Student: The target is the bacterial ribonuclease VapC: MVIDTSALVAILTDEPDAELLEGAVADDPVRTMSTASYLETAIVIESRFGEPGGRELDLWLHRASVALVAVDADQADAARLAYRRYGKGRHRAGLNYGDCFSYALAKVSGQPLLFKGEAFRLTDVAAVH

The starting nanobody, numbered sequentially along its chain, is: QVQLQESGGGLVQAGGSLRLSCAASAAISDGMVFGWYRQAPGKERAAAAAAIYRNRTYAADSVKGRFTISRDNAKNTVYLQMNSLKPEDTAVYYCAAWESVWSDDEYWGQGTQVTVSS

Folding the sequences together gives this model.
Amino acid sequence: MVIDTSALVAILTDEPDAELLEGAVADDPVRTMSTASYLETAIVIESRFGEPGGRELDLWLHRASVALVAVDADQADAARLAYRRYGKGRHRAGLNYGDCFSYALAKVSGQPLLFKGEAFRLTDVAAVH
Amino acid sequence: QVQLQESGGGLVQAGGSLRLSCAASAAISDGMVFGWYRQAPGKERAAAAAAIYRNRTYAADSVKGRFTISRDNAKNTVYLQMNSLKPEDTAVYYCAAWESVWSDDEYWGQGTQVTVSS
Repeated sequence: MVIDTSALVAILTDEPDAELLEGAVADDPVRTMSTASYLETAIVIESRFGEPGGRELDLWLHRASVALVAVDADQADAARLAYRRYGKGRHRAGLNYGDCFSYALAKVSGQPLLFKGEAFRLTDVAAVH
Repeated sequence: QVQLQESGGGLVQAGGSLRLSCAASAAISDGMVFGWYRQAPGKERAAAAAAIYRNRTYAADSVKGRFTISRDNAKNTVYLQMNSLKPEDTAVYYCAAWESVWSDDEYWGQGTQVTVSS
């Protein structure tokens, strides 16, 4: 699977669906996250919750054995096409800049995406359950 | 649009206690993020001291076990209980809020001075 920022933030902040999301992670032996999505998660968590939040993020990724995947040219191309088709102001999905990297990694790797909310549901990305 | 007003700051001796209050101008809920940030003398930016979201609380290592953030939604108020105060806790303390974890809209109070003397 590819883990989107939306899912990881929900897990780290113990949203009502955090246990369901963690269960989905536990059921998949292949766990990846874009380095762009990692940075986005760190910015959201640390700006609100400070260094303790950042340590929880890093510890969780370590314990879950999540591989951080660098953004390469193929992913940049996939992200560009995702924004053209599904981007904010272009489509009801309304993908923002950060969303495009999670989408791109999922499409290039052939892995399903774990996410929260409506945006990715309105795209052709394969969803985790 | 939420307006935040801090109170309860002042001068206190080392080892003493203070309770800061942050009054919100509108109803608050568990879906909002609240934090206390402090800017020490000579620092260019405020640093997170404590935060609360839903059932989770966070505290910086420098204040863990001494500072407790709490929320009373019925009173539209967030508190910072500061115990075992040290001279290095001297700072301007700001209350901050976000309507959700994802909100781009952040709200800040004007700050309240806390001075801890030896």

Tutor: Every structure and binding outcome here is a prediction from a modeled interface, not a measurement.

Student: What happens with the first candidate, W102D in the binder's CDR3?

Tutor: It is expected to be a stronger binder and becomes the parent sequence on which later replacements are made. Tryptophan rests against target T5, S6 and V9, whereas aspartate only grazes target V44 and R48. Elsewhere, binder V101 gains contact with target F49, binder R56 meets target T13, and binder D61 forms a backbone hydrogen bond with target E51, although hydrogen bonds to the target backbone at L12 and S47 disappear. Removing the bulky ring may let the nanobody settle more favorably.

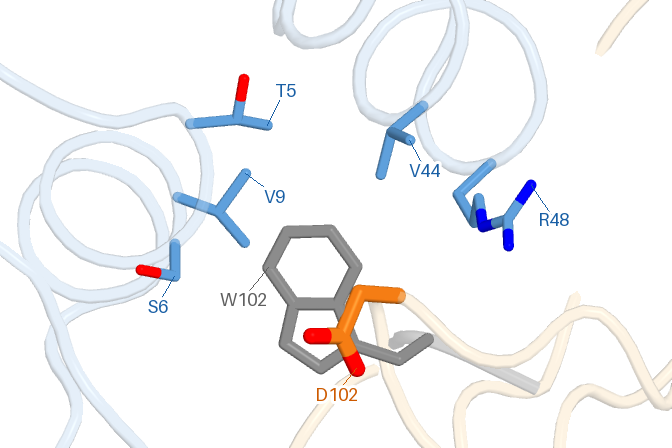
W102D beside target T5, S6, V9, V44 and R48, with the old side chain gray, the new one orange and target residues blue. These views use one predicted model apiece and draw its polar contacts as dashes; some don't hold up in repeat predictions, and the text doesn't count them.

Student: What about Y53A in CDR2?

Tutor: It comes out far behind in the prediction. Tyrosine lies against target T13, E15 and F49 and hydrogen bonds to E15. Alanine still touches T13 and F49 but loses E15 altogether. A methyl group probably fills too little of the ring's space, and new contacts from binder R56 and Y58 do not compensate.

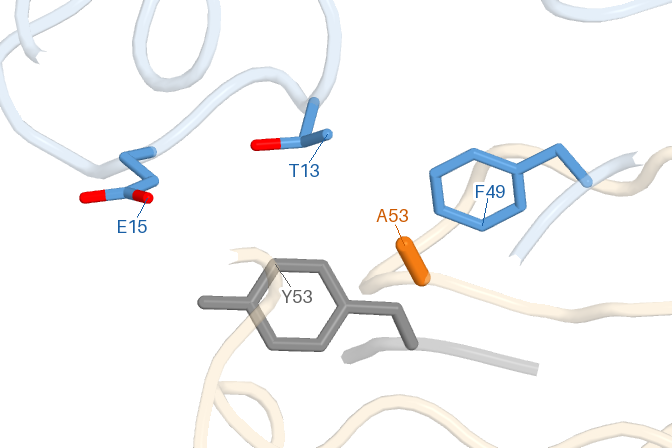
Y53A with target T13, E15 and F49.

Student: How does Y58W, also in CDR2, fare?

Tutor: This candidate comes out ahead in the prediction, so Y58W joins W102D in the parent sequence. Tryptophan keeps the tyrosine's contact with target F49 and adds a hydrogen bond to target E56, whose carboxylate suits the indole NH. Binder R56 also trades its contact with target T13 for a salt bridge to D14 and a hydrogen bond to the L12 backbone. Both changes may contribute.

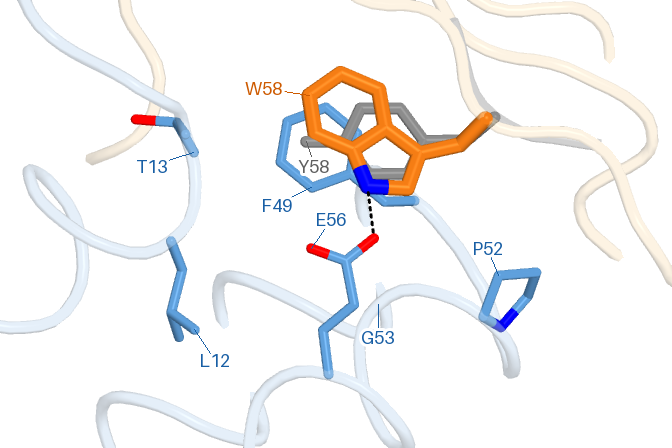
Y58W among target L12, T13, F49, P52, G53 and E56.

Student: And W58L at that same position?

Tutor: It is predicted to be severely damaging. No reliable bound arrangement emerges, so there are no new contacts to compare. Leucine is hydrophobic, but it has neither a broad ring to lay against target F49 nor a side-chain donor for target E56, which may explain the loss.

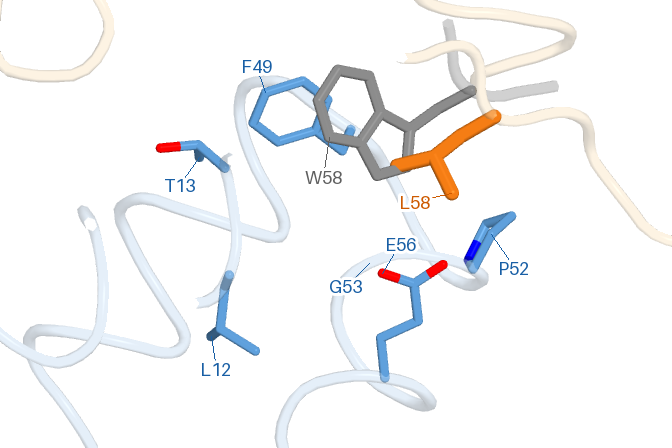
W58L with nearby target residues, including F49 and E56.

Student: What does R56K do in CDR2?

Tutor: It is predicted to be tolerated, with essentially no change, and the parent sequence keeps arginine. Lysine preserves the hydrogen bond to the target's L12 backbone, the contact with D14 and the salt bridge with E56, losing the salt bridge to D14. Either long, positive side chain appears to serve beside these acidic residues.

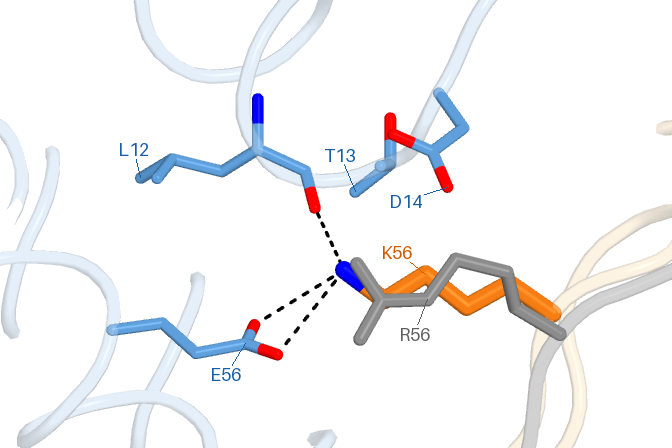
R56K near target L12, T13, D14 and E56.

Student: How about V101A in CDR3?

Tutor: The prediction puts it about level, and valine stays. Alanine gives up contacts with target V9, T13 and F49 but retains the backbone hydrogen bond to target R48. That bond does not need valine's side chain, so the main chain may matter more here.

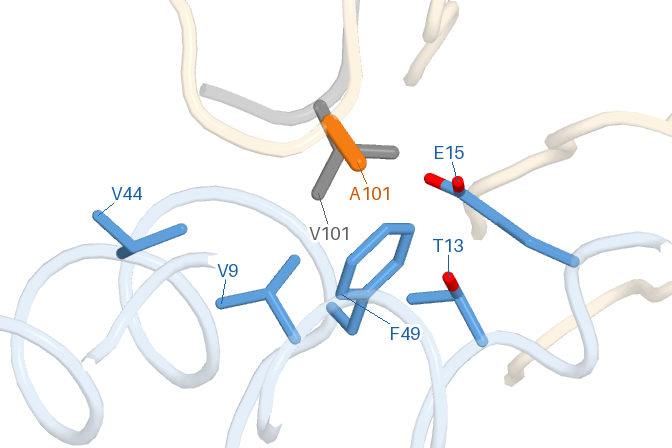
V101A with target V9, T13, E15, V44 and F49.

Student: What follows from A51Q in CDR2?

Tutor: This candidate is expected to be a weaker binder. Alanine touches target F49, and glutamine reaches both F49 and R48, while binder R56 loses its salt bridge to target D14. Extra contact need not help: a longer, polar side chain may be awkward to bury beside a phenyl ring.

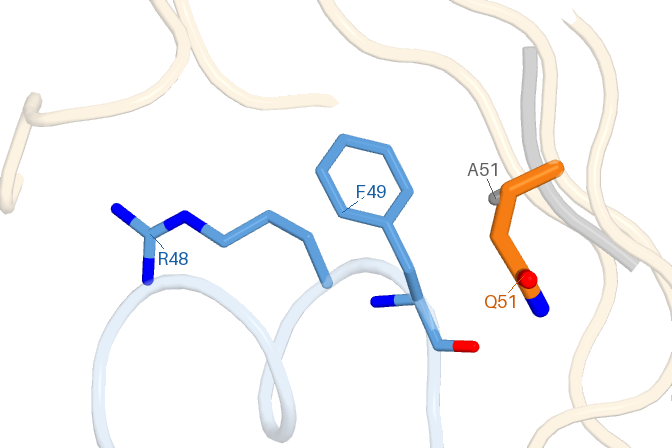
A51Q next to target R48 and F49.

Student: Back at binder position 58, what does W58F give?

Tutor: It comes out behind in the prediction. Phenylalanine contacts target F49 and G53 but cannot make tryptophan's hydrogen bond to E56, and the bridge between binder R56 and target D14 also goes. Taken with tyrosine and leucine, this suggests that the position favors an aromatic ring, especially one that also reaches target E56 with a donor.

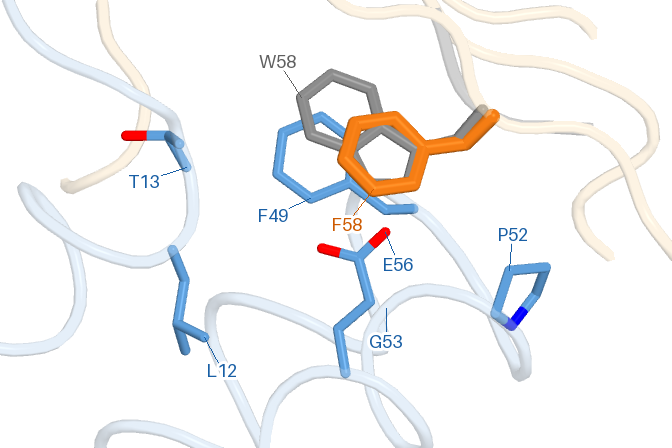
W58F with surrounding target residues, including F49, G53 and E56.

Student: And Y53F in CDR2?

Tutor: This replacement is predicted to be neutral, so tyrosine remains. Phenylalanine keeps the contacts with target T13, E15 and F49 while dropping the hydrogen bond to E15. Set beside the alanine result, that points to the ring as the important part and the hydroxyl as dispensable.

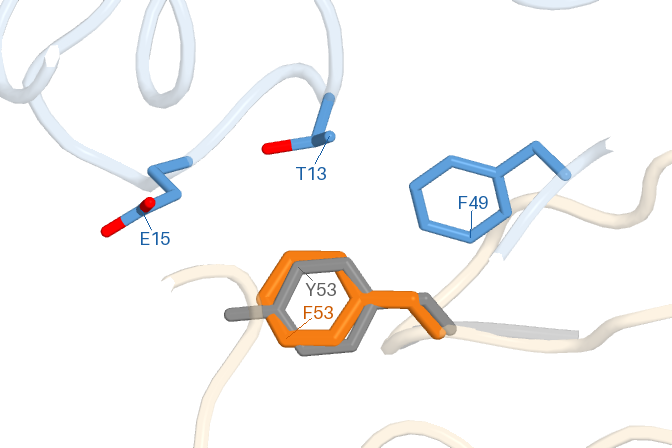
Y53F alongside target T13, E15 and F49.

Student: Where does W98I in CDR3 land?

Tutor: Far behind the parent sequence in the prediction. Both residues touch target R48, and the only contact lost is the salt bridge from binder R56 to target D14, which neutral candidates also lose. The contacts therefore don't explain so large a drop. One possibility is that tryptophan's flat face offers arginine a cation–π interaction, which isoleucine cannot.

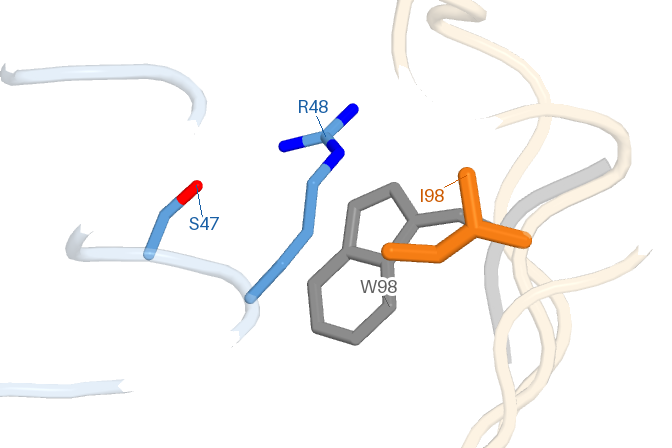
W98I beside target S47 and R48.

Student: What is the outcome for Y53Q?

Tutor: It is expected to be a much weaker binder. Glutamine only brushes target T13 and F49 and loses the tyrosine's interactions with E15, while binder R54 shifts from target P16 to E15. A flexible amide can form hydrogen bonds, but apparently cannot replace the ring's flat surface.

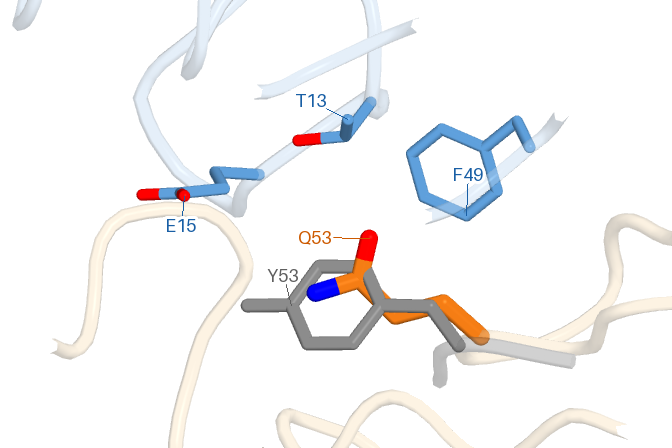
Y53Q near target T13, E15 and F49.

Student: And Y53R?

Tutor: That is predicted to be highly damaging too. Arginine forms a salt bridge with target E15 but gives up the tyrosine's snug fit against T13, E15 and F49. Complementary charge seems a poor exchange for covering this partly nonpolar patch.

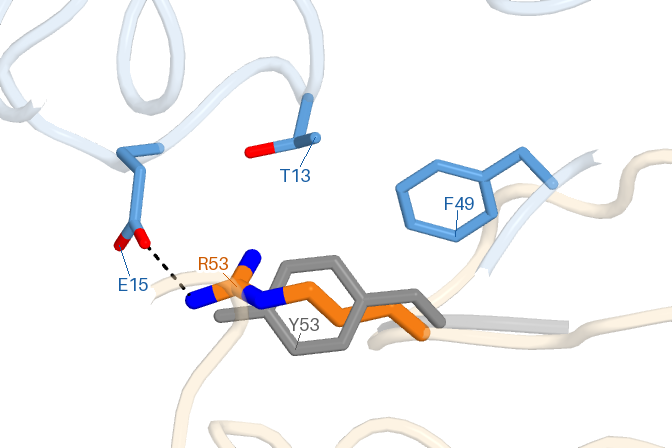
Y53R shown with target T13, E15 and F49.

Student: How does S103Y in CDR3 compare?

Tutor: The prediction places it behind. At serine, the binder's backbone hydrogen bonds to target R48; with tyrosine that bond is gone and only a glancing contact remains. Binder R56 also loses its bridge to target D14. The larger side chain may move the loop out of position for bonding to R48.

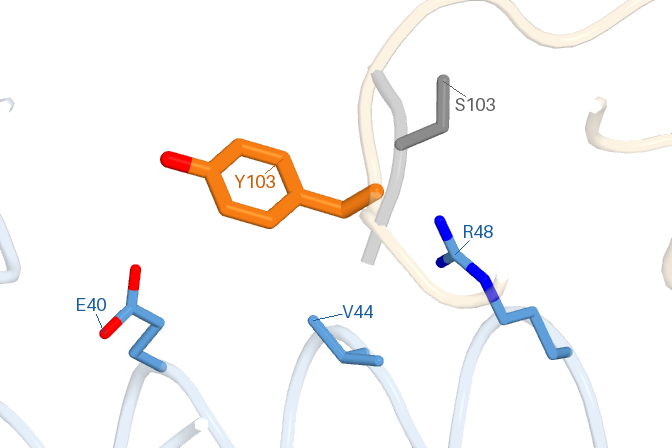
S103Y, with the old binder laid onto the new pose, near target E40, V44 and R48.

Student: What about R54L in CDR2?

Tutor: It is predicted to be advantageous and enters the parent sequence alongside W102D and Y58W. Arginine leans on target P16, whereas leucine lies against target E15. The arginine has no salt bridge to give up, and a compact nonpolar group may fit better along the carbon portion of glutamate. The gain comes even though binder R56 loses its bridge to target D14 and binder V101 its contact with target T13.

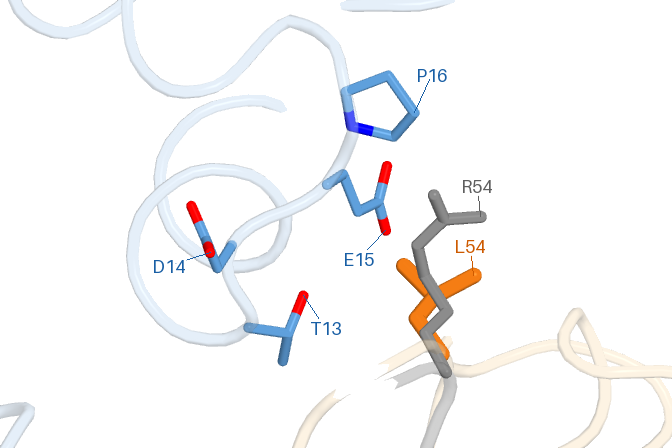
R54L beside target T13, D14, E15 and P16.

Student: On that parent sequence, what does Y53W do?

Tutor: A much weaker binder is expected. Tryptophan still touches target T13, E15 and F49 and adds D14, but loses the hydrogen bond to E15. Phenylalanine lacks that bond without penalty, so bulk is the likelier cause. Consistent with crowding, binder L54 loses contact with target E15, and binder W58 with target T13.

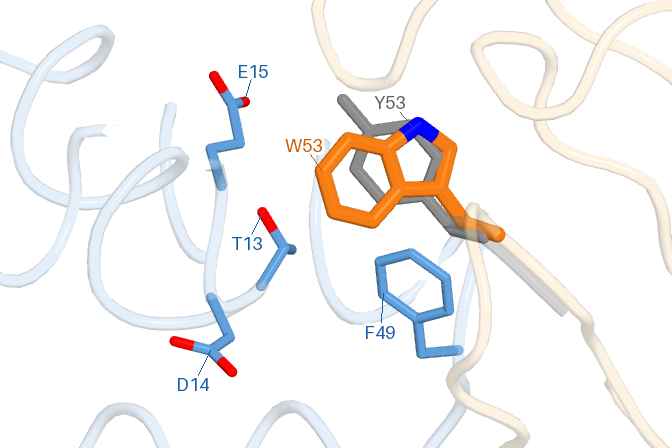
Y53W among target T13, D14, E15 and F49.

Student: How does V33H in CDR1 turn out?

Tutor: It is predicted to be very damaging. Valine sits against target R48 and F49, while the histidine candidate yields no dependable model of the complex. A larger, more polar ring may not fit there, though no new contacts are available to confirm it.

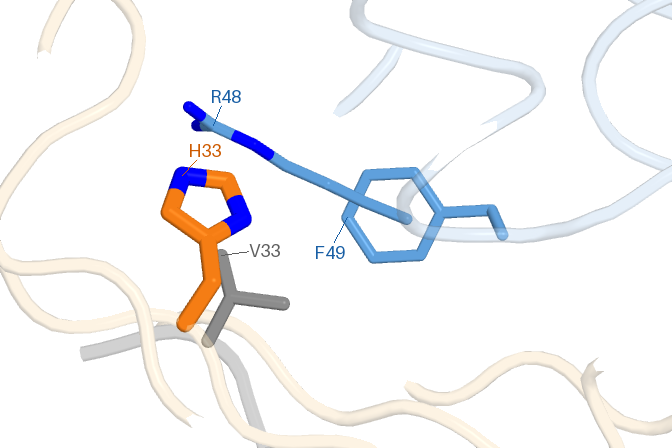
V33H with target R48 and F49.

Student: And W98Y in CDR3?

Tutor: It comes out behind in the prediction, so tryptophan stays. Tyrosine touches target R48 just as tryptophan does, and the contacts alone don't distinguish them. The penalty is milder than for isoleucine, albeit on a different parent sequence, which fits the idea that this arginine favors a broad aromatic face.

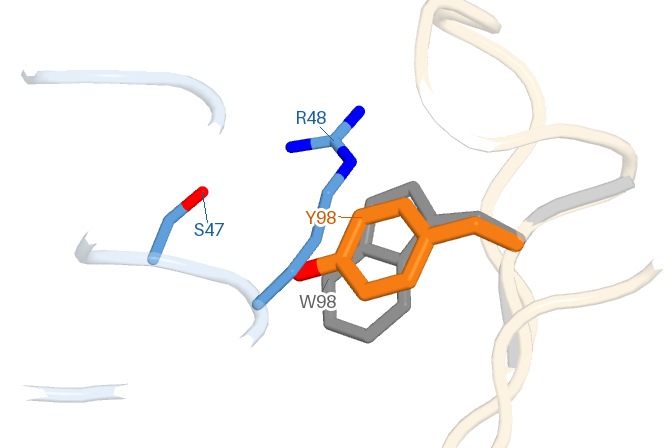
W98Y next to target S47 and R48.

Student: Which design is best overall?

Tutor: The one carrying W102D, Y58W and R54L. Its interface is modeled with confidence, and it is expected to be a much stronger binder than the starting nanobody. Its sequence is: QVQLQESGGGLVQAGGSLRLSCAASAAISDGMVFGWYRQAPGKERAAAAAAIYLNRTWAADSVKGRFTISRDNAKNTVYLQMNSLKPEDTAVYYCAAWESVDSDDEYWGQGTQVTVSS

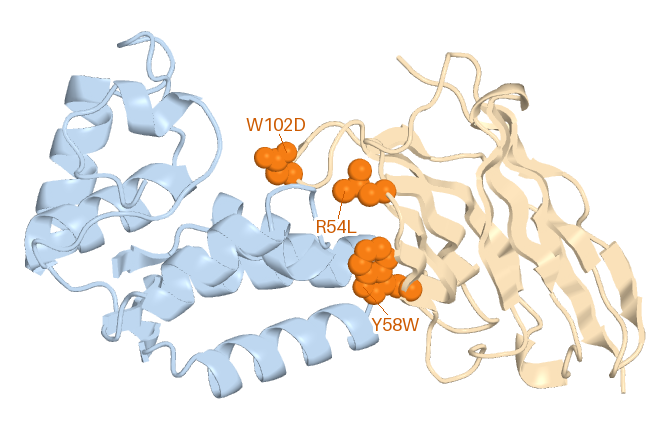
The whole final complex, with the target pale blue, the binder pale orange and the side chains changed by R54L, Y58W and W102D as orange spheres.

Student: So what does this target want from a binder?

Tutor: The predictions favor a close fit around target R48 and F49, extending to the stretch from L12 to E15 and to E56. Target R48 is met by binder W98, where tryptophan outperforms tyrosine and isoleucine, by framework Y37, and by backbone hydrogen bonds from binder positions 101 and 103. Target F49 is surrounded by the binder's small V33 and A51 and its aromatic residues at 53 and 58. Position 53 does best with tyrosine or phenylalanine, and position 58 with tryptophan, which also bonds to target E56.

Around that core, the predictions favor leucine over arginine at binder position 54 and aspartate over tryptophan at 102. They accept arginine or lysine at 56, paired with target E56, and valine or alanine at 101. They disfavor the bulkier replacements tried at 33, 51 and 103, smaller side chains at 58 and 98, and either removing or enlarging the ring at 53, even in return for a salt bridge or an extra contact.